Nanobody design against a Bacteroidota anti-sigma factor antagonist

The target is an anti-sigma factor antagonist from Bacteroidota, or possibly one domain of it. Its site consists of helical surface and nearby loops.

Target: MDVEKENFSDVMVLTLVAKDANLSRSDIFKEYVFEEIESGESNIVISFENVEYLDSSFLGALVAILKKLTPIGGKLVLVELNNDIQNLFELTRLDKIFIIRNSVDSAYIEFKK

Starting nanobody: EVQLQASGGGLVQAGGSLRLSCAASGSDFFVYSMAWYRQSPGKERELVAKSGRFGIDYADSVKGRFTISNDAAKNTVDLQMNSLKPEDTAVYYCNAEVVIMEGGGLFFADVWGQGTQVTVSS

Predicted starting complex, target first:
């Protein structure tokens, strides 16, 4: 999964480059993020600004990332979901377990708490 | 499959304390909420305390006396019960709300432990 990585203060921002977040890309992305977590990153934003479609395998990758962060006190915030994707999270009840914000700037507030 | 194992409970005099503990185990799951419920004879099971992703809730009858705490690394939840009253006598059940990552899908489930008796003598 092609991603663009940026540091914003003590937060790693990962912007998904592809329009499709699907099965063929989900494991690669998960392993990339796992390596970043193991190297010391614990405050992560994932931006969906370019993403138009995602499937259940990518949702599984996101849950796995959250599961890896939670024991070390890390935080994951998802930002810039389009309306269809935001509706998918609500329909699948994943809005109950993920922190979703409109922008990277608004996500930054979650890490100051 | 996710299983909950609870421990603690017993007989205590009014004014005393007990600590209940519950651990979730299994493969490929994520716990997003753990809670304690209780059930007295002839009554429906009621929420005592809940520790979720976004906060902690207590039943009004236990606020200030009971404290819920969890350890996300161990998938455990404890209930410290202080200033116990005879009205706290019940079977206490732990509950977990989980996402199971199985067969390429995500499944939401409620998992319940076996109850543990708490008896508070007057």
């Amino acid at each position: 999964m092609d991603v663009e990585k940026e540091n914003f203060s003590d937060v790693m921002v990962l912007t998904l480059v592809a329009k499709d977040a699907n099965l063929s890309r989900s494991d690669i992305f998960k392993e990339y993020v796992f390596e970043e977590i193991e190297s010391g990153e614990s405050n992560i934003v994932i931006s969906f600004e370019n993403v138009e479609y995602l499937d259940s395998s990518f949702l599984g990758a996101l849950v796995a990332i959250l599961k890896k962060l939670t024991p070390i006190g890390g935080k994951l915030v998802l930002v810039e979901l389009n309306n269809d994707i935001q509706n998918l999270f609500e329909l699948t009840r994943l809005d109950k377990i993920f922190i979703i914000r409109n922008s990277v700037d608004s996500a930054y507030i979650e890490f100051k708490k | 499959e996710v299983q909950l194992q609870a421990s603690g409970g017993g007989l205590v005099q009014a004014g005393g304390s007990l600590r209940l503990s519950c651990a979730a185990s299994g493969s490929d799951f994520f716990v997003y909420s753990m809670a304690w419920y209780r059930q007295s004879p002839g009554k429906e099971r009621e929420l005592v305390a809940k520790s979720g992703r976004f906060g902690i809730d207590y039943a009004d009858s236990v606020k200030g006396r009971f404290t819920i705490s969890n350890d996300a690394a161990k998938n455990t939840v404890d209930l410290q019960m202080n200033s116990l009253k005879p009205e706290d006598t019940a079977v206490y059940y732990c509950n977990a709300e989980v996402v199971i990552m199985e067969g390429g899908g995500l499944f939401f489930a409620d998992v319940w432990g076996q109850g543990t008796q708490v008896t508070v003598s007057s």

The site includes the target's hydrophobic Leu59, Val63, Leu66, Leu94 and Ile97, along with polar Thr92 and basic Lys67, Arg93 and Lys96. Numbering is sequential along each chain, not by an antibody scheme. Every structure, and every gain or loss in binding, is computed rather than measured. Mutations are always in the binder and are made on the incumbent, the best design so far.

Design 1. Glu97→Asp/Leu106→Ile/Phe108→Tyr alters CDR3, where Glu97 has no steady contact, Leu106 covers target Leu59, Gly60, Val63 and Leu94, and Phe108 meets target Arg93 and Leu94. The mutations are predicted to compromise affinity. Tyr108 hydrogen-bonds to the target's Thr92 backbone, but Ile106 reaches only Leu94, and the lost packing may outweigh that bond.

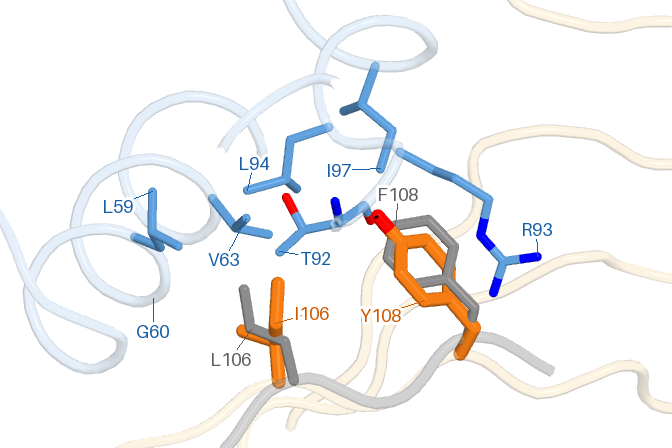
Leu106→Ile and Phe108→Tyr near target Leu59, Val63, Thr92 and Leu94, with old side chains gray, new ones orange and target residues blue. Dashes in these pictures mark polar contacts in a single prediction; only those that persist from model to model count as bonds in the text.

Design 2. Consider Glu97→Asp/Val99→Ile/Phe108→Tyr, where Val99 only grazes target Ile97. It tends to leave predicted binding alone. Ile99 rests against target Ile97 and Tyr108 again bonds to Thr92, but the binder's Leu106 loses target Leu94, so gains and losses may cancel.

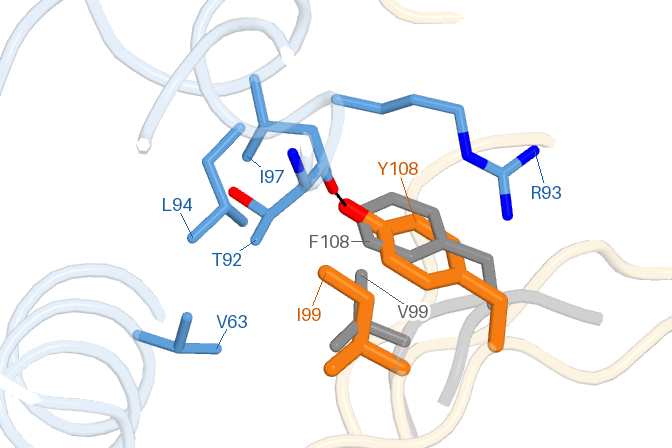
Val99→Ile and Phe108→Tyr near target Val63, Thr92, Leu94 and Ile97.

Design 3. Phe30→Tyr/Arg53→Trp/Phe108→Arg touches every CDR. Phe30 lies on target Leu66, Lys67 and Ile97, while Arg53 meets Leu66 and Ile97 and bonds to the latter's backbone. Were the binder to take these on, the predicted result would be a loss of binding. No reliable pose emerges, though Arg108 would plausibly be repelled by target Arg93.

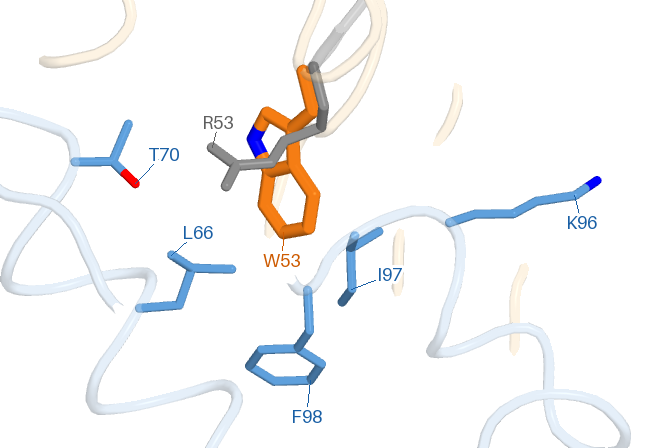
Arg53→Trp, laid onto the earlier pose, near target Leu66, Thr70 and Ile97.

Design 4. Phe30→Tyr/Phe54→Ala also removes a CDR2 ring that leans on target Lys96. If these mutations are made, predicted binding is comparable. Tyr30 keeps the old packing and adds target Val63 and a hydrogen bond to Thr70, while Ala54 makes no lasting contact. Either the ring at 54 matters little or Tyr30 compensates.

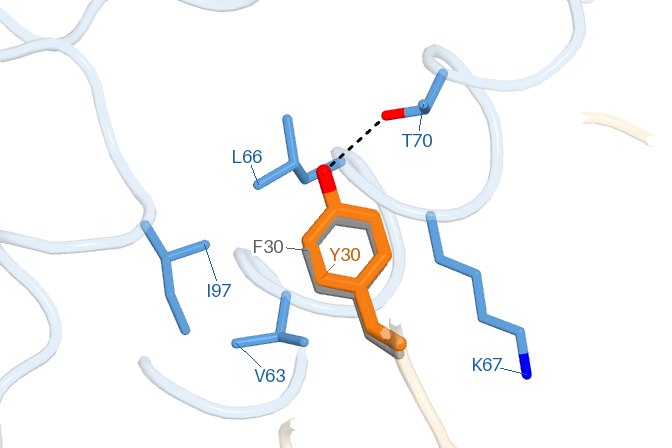
Phe30→Tyr near target Val63, Leu66, Lys67 and Thr70.

Design 5. Phe54→Ile/Leu106→Ser/Phe108→Ser replaces the residue on target Lys96 and both of those on target Leu94. The mutations severely compromise predicted affinity. The pose is uncertain, but small polar serines probably cannot cover this hydrophobic surface.

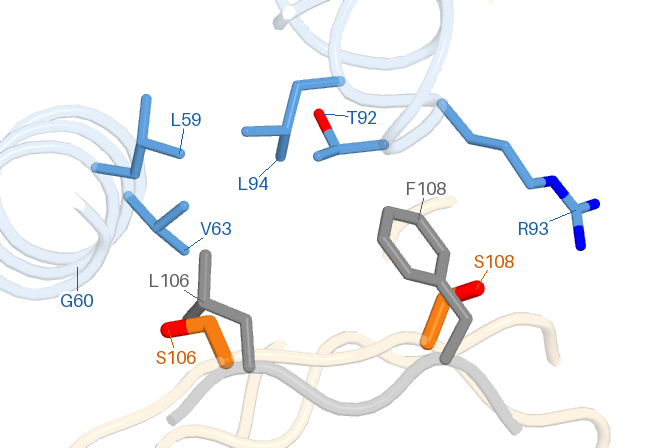
Leu106→Ser and Phe108→Ser, laid onto the earlier pose, near target Leu59, Val63 and Leu94.

Design 6. Consider Val99→Ile/Ile100→Val/Leu106→Ile, where Val99 brushes target Ile97, Ile100 has no steady contact and Leu106 covers the Leu59 patch. It tends to improve predicted binding and becomes the incumbent. Ile99 bridges target Val63 and Ile97, and the binder's Phe108 also gains that isoleucine. Ile106 again touches only target Leu94, so fuller packing around 99 may make up for it, although no mutation is tested alone.

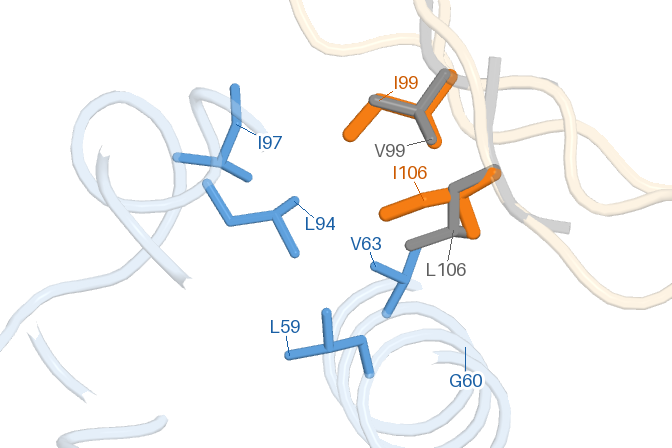
Val99→Ile and Leu106→Ile near target Leu59, Val63, Leu94 and Ile97.

Design 7. In Ser33→Glu/Phe107→Tyr/Phe108→Tyr, only Phe108 has steady partners, target Arg93, Leu94 and Ile97. Were the binder to adopt these, the result would be a large predicted loss of binding. With no dependable pose, contacts cannot explain it.

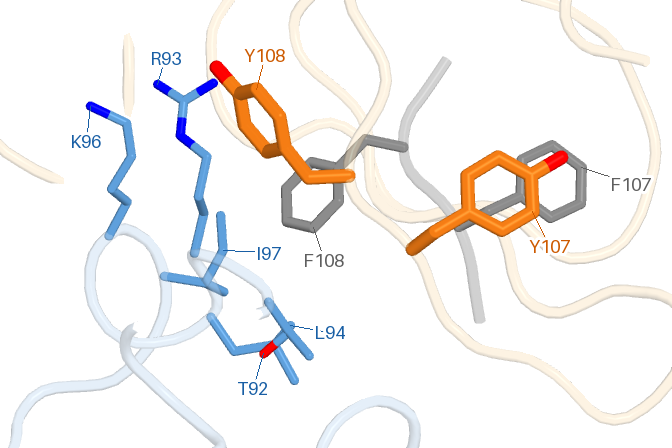
Phe107→Tyr and Phe108→Tyr near target Thr92, Arg93 and Leu94.

Design 8. Tyr32→Ser/Phe54→Ile replaces a ring resting on target Ile97 and another now only skimming Lys96 and its neighbors. If these mutations are made, predicted binding is much poorer. Ser32 still touches target Ile97 and Ile54 meets Lys96, but the binder's Phe108 loses target Arg93 and Ile97, and its Ala72 loses Thr70. The rings may help seat the wider interface.

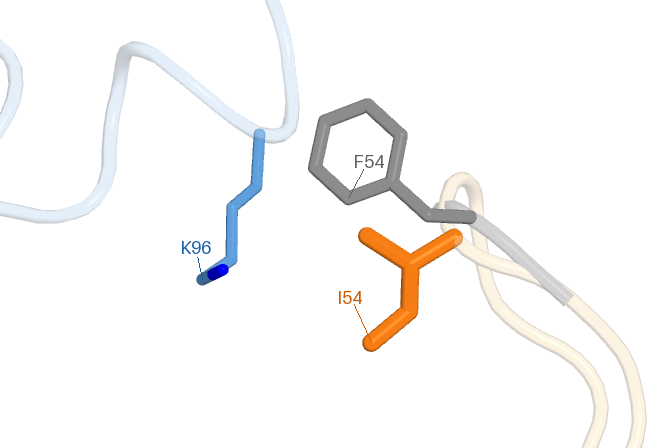
Phe54→Ile near target Lys96, with the old binder laid onto the new pose.

Design 9. Tyr32→Phe/Phe54→Tyr/Gly104→Ile alters the same rings and a glycine whose backbone bonds to target Ser56. The mutations sharply compromise predicted affinity. The model cannot place the binder reliably; a branched side chain at 104 may prevent the loop shape that glycine allows.

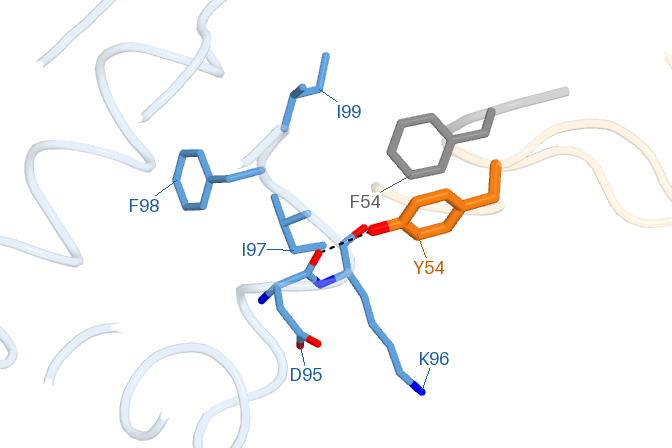
Phe54→Tyr near target Asp95, Lys96 and Ile97.

Design 10. Consider Arg53→Leu/Phe108→Tyr, which changes the backbone-bonding arginine and the ring at 108, both in contact with target Ile97. It tends to worsen predicted binding greatly. No trustworthy pose is found, so the cause is unresolved.

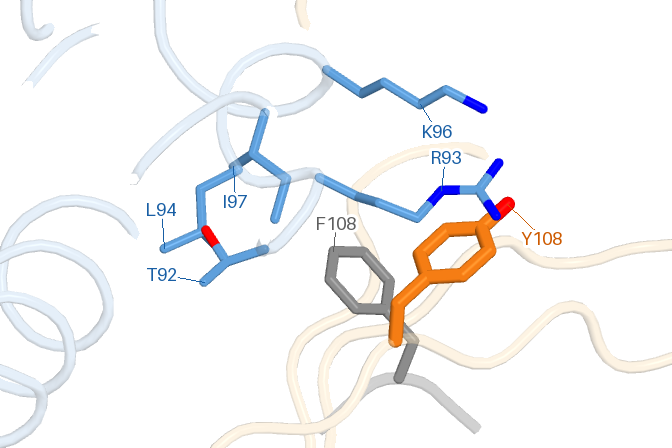
Phe108→Tyr near target Thr92, Arg93, Leu94 and Ile97.

Design 11. Phe107→Tyr/Phe108→Tyr adds hydroxyls to a ring with no steady partner and to the ring on target Arg93, Leu94 and Ile97. Were the binder to take these on, a loss of binding would be expected. Both tyrosines engage target Thr92, but the pose shifts, and the binder's Phe29 loses its backbone bond to target Lys67 and Phe30 leaves Leu66. CDR3 seems to gain at CDR1's expense. Design 7 differs only by Glu33, which apparently hurts in this background.

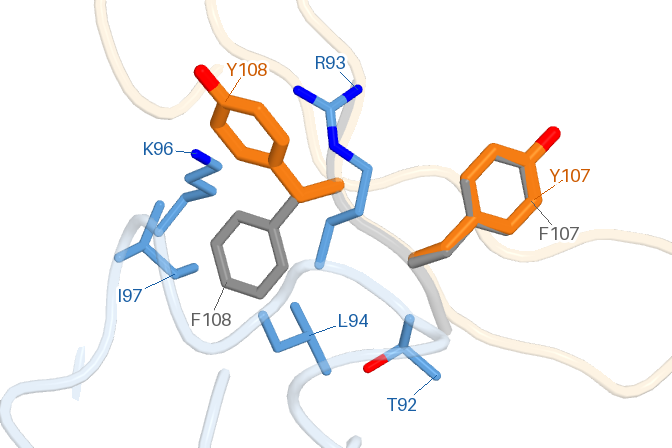
Phe107→Tyr and Phe108→Tyr near target Thr92, Arg93 and Lys96, with the old binder laid onto the new pose.

Design 12. Val31→Pro/Ser33→Glu/Phe108→Tyr pairs the same change at 108 with changes at CDR1 positions that lack steady contacts. If these mutations are made, predicted binding is better, and this becomes the incumbent. Tyr108 bonds to the target's Thr92 backbone and lies against Arg93, and the binder's Met101 gains target Gly60. Pro31 and Glu33 stay off the target. Since Glu33 and Tyr108 also appear in design 7, context matters, perhaps through proline stiffening CDR1.

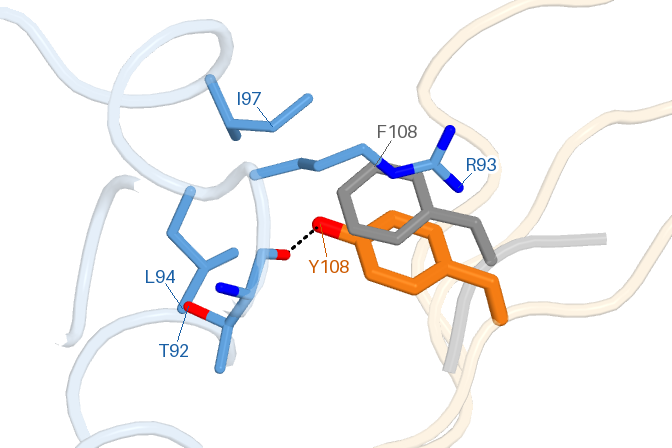
Phe108→Tyr near target Thr92, Arg93 and Leu94.

Design 13. Gly104→Asp/Gly105→Arg/Tyr108→Asn replaces glycines lying lightly against target Ser56 and Ser57, and the tyrosine bonded to Thr92. The mutations heavily compromise predicted affinity. The pose is unreliable, but charged side chains could crowd the turn, and asparagine lacks the ring's reach.

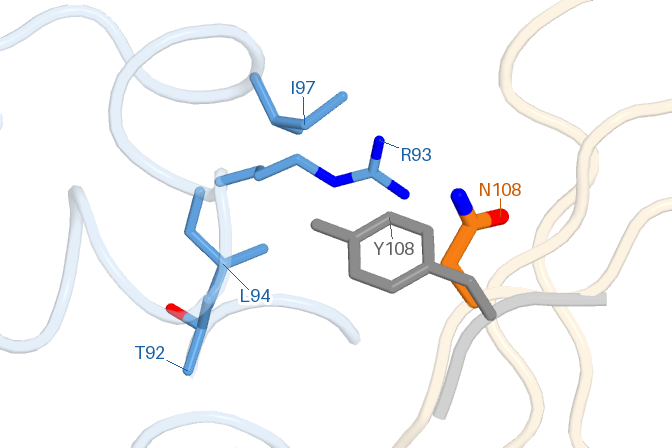
Tyr108→Asn, laid onto the earlier pose, near target Thr92, Arg93 and Leu94.

Design 14. Consider Phe29→Trp/Tyr32→Trp/Arg53→Ile, where Phe29 bonds through its backbone to target Lys67, and Tyr32 and Arg53 both meet target Ile97. It tends to worsen predicted binding drastically. No credible pose results; the tryptophans may be too bulky.

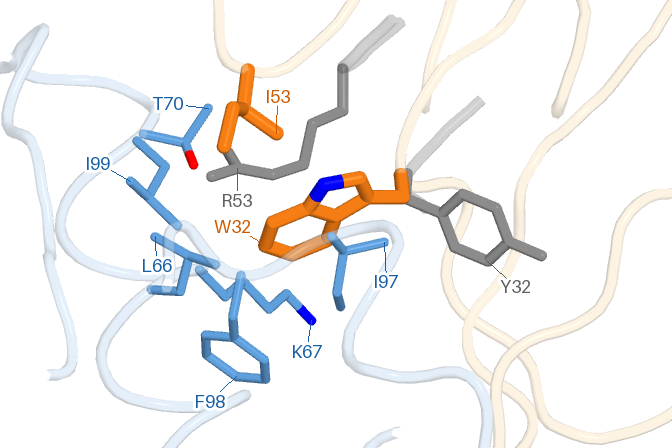
Tyr32→Trp and Arg53→Ile near target Leu66, Lys67 and Ile97.

Design 15. Arg53→Leu/Glu97→Asp replaces the arginine on target Leu66 and Ile97 and shortens a binder acid with no steady contact. Were the binder to take these on, the predicted result would be an improvement in binding, making this the incumbent. Leu53 only grazes those residues, the backbone bond disappears and Asp97 stays off the target, so contacts do not explain the gain. Design 10 also carries Leu53 and Tyr108, which suggests that they depend on some combination of the binder's Pro31, Glu33 and Asp97.

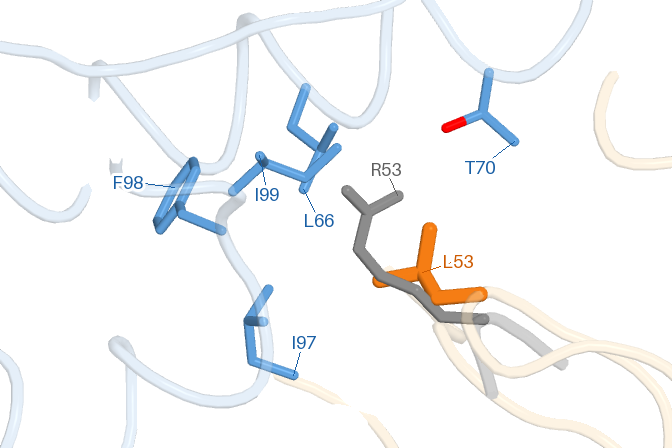
Arg53→Leu near target Leu66, Thr70 and Ile97.

Design 16. In Phe30→Tyr/Gly104→Asn/Tyr108→Phe, Phe30 covers target Val63, Leu66 and Lys67, Gly104 bonds to Ser56 and Ser57, and Tyr108 bonds to Thr92. If these mutations are made, predicted binding is poorer. The binder docks differently, with Tyr30 at target Thr92, Phe108 on the Val63 helix and Asn104 without steady contact. The lost hydrogen bonds may have helped set its orientation.

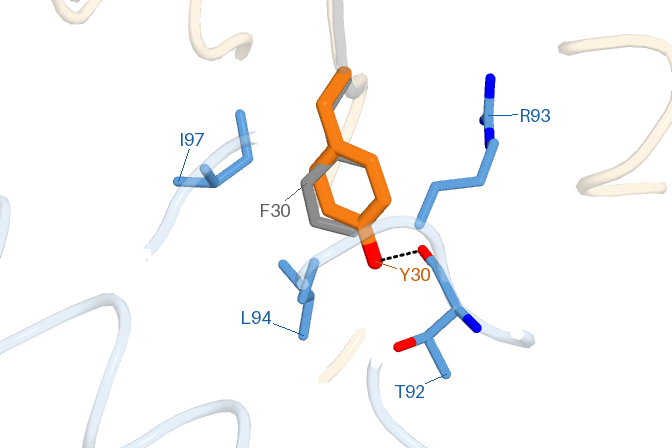
Phe30→Tyr near target Thr92, Arg93, Leu94 and Ile97, with the old binder laid onto the new pose.

Design 15 is the best overall, with a confidently modelled interface and far better predicted binding than the start. It carries Val31→Pro/Ser33→Glu/Arg53→Leu/Glu97→Asp/Val99→Ile/Ile100→Val/Leu106→Ile/Phe108→Tyr.

Final nanobody: EVQLQASGGGLVQAGGSLRLSCAASGSDFFPYEMAWYRQSPGKERELVAKSGLFGIDYADSVKGRFTISNDAAKNTVDLQMNSLKPEDTAVYYCNADVIVMEGGGIFYADVWGQGTQVTVSS

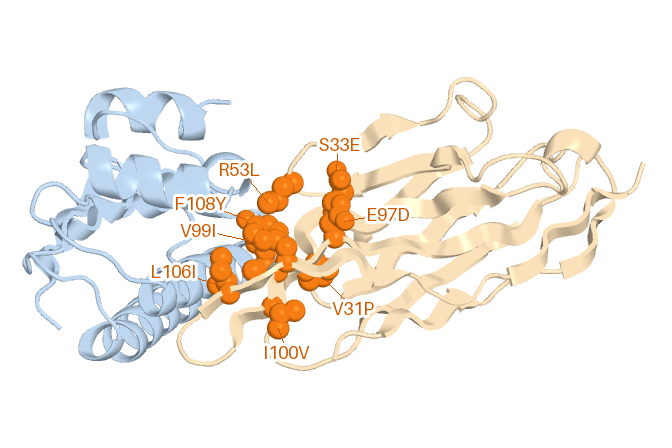
The final complex, with the target pale blue, the binder pale orange and side chains that differ from the start as orange spheres.

The predictions favor hydrophobic cover for the target's Val63, Leu66, Leu94 and Ile97, supplied by aromatic rings at binder positions 30 and 32 and by Ile99, Met101 and Ile106. Around this core they favor hydrogen bonds from the Phe29 backbone to target Lys67, from Gly104 to Ser56 and Ser57, and from Tyr108 to the Thr92 backbone. Small framework alanines at 72 and 73 sit against target Pro71. Tyr108 and Leu53 are favored only in combination with mutations that do not touch the target. Although always tested alongside other changes, the predictions disfavor replacing Gly104 or Tyr32, tyrosine at 107, serine at 106, and small polar or positively charged side chains at 108.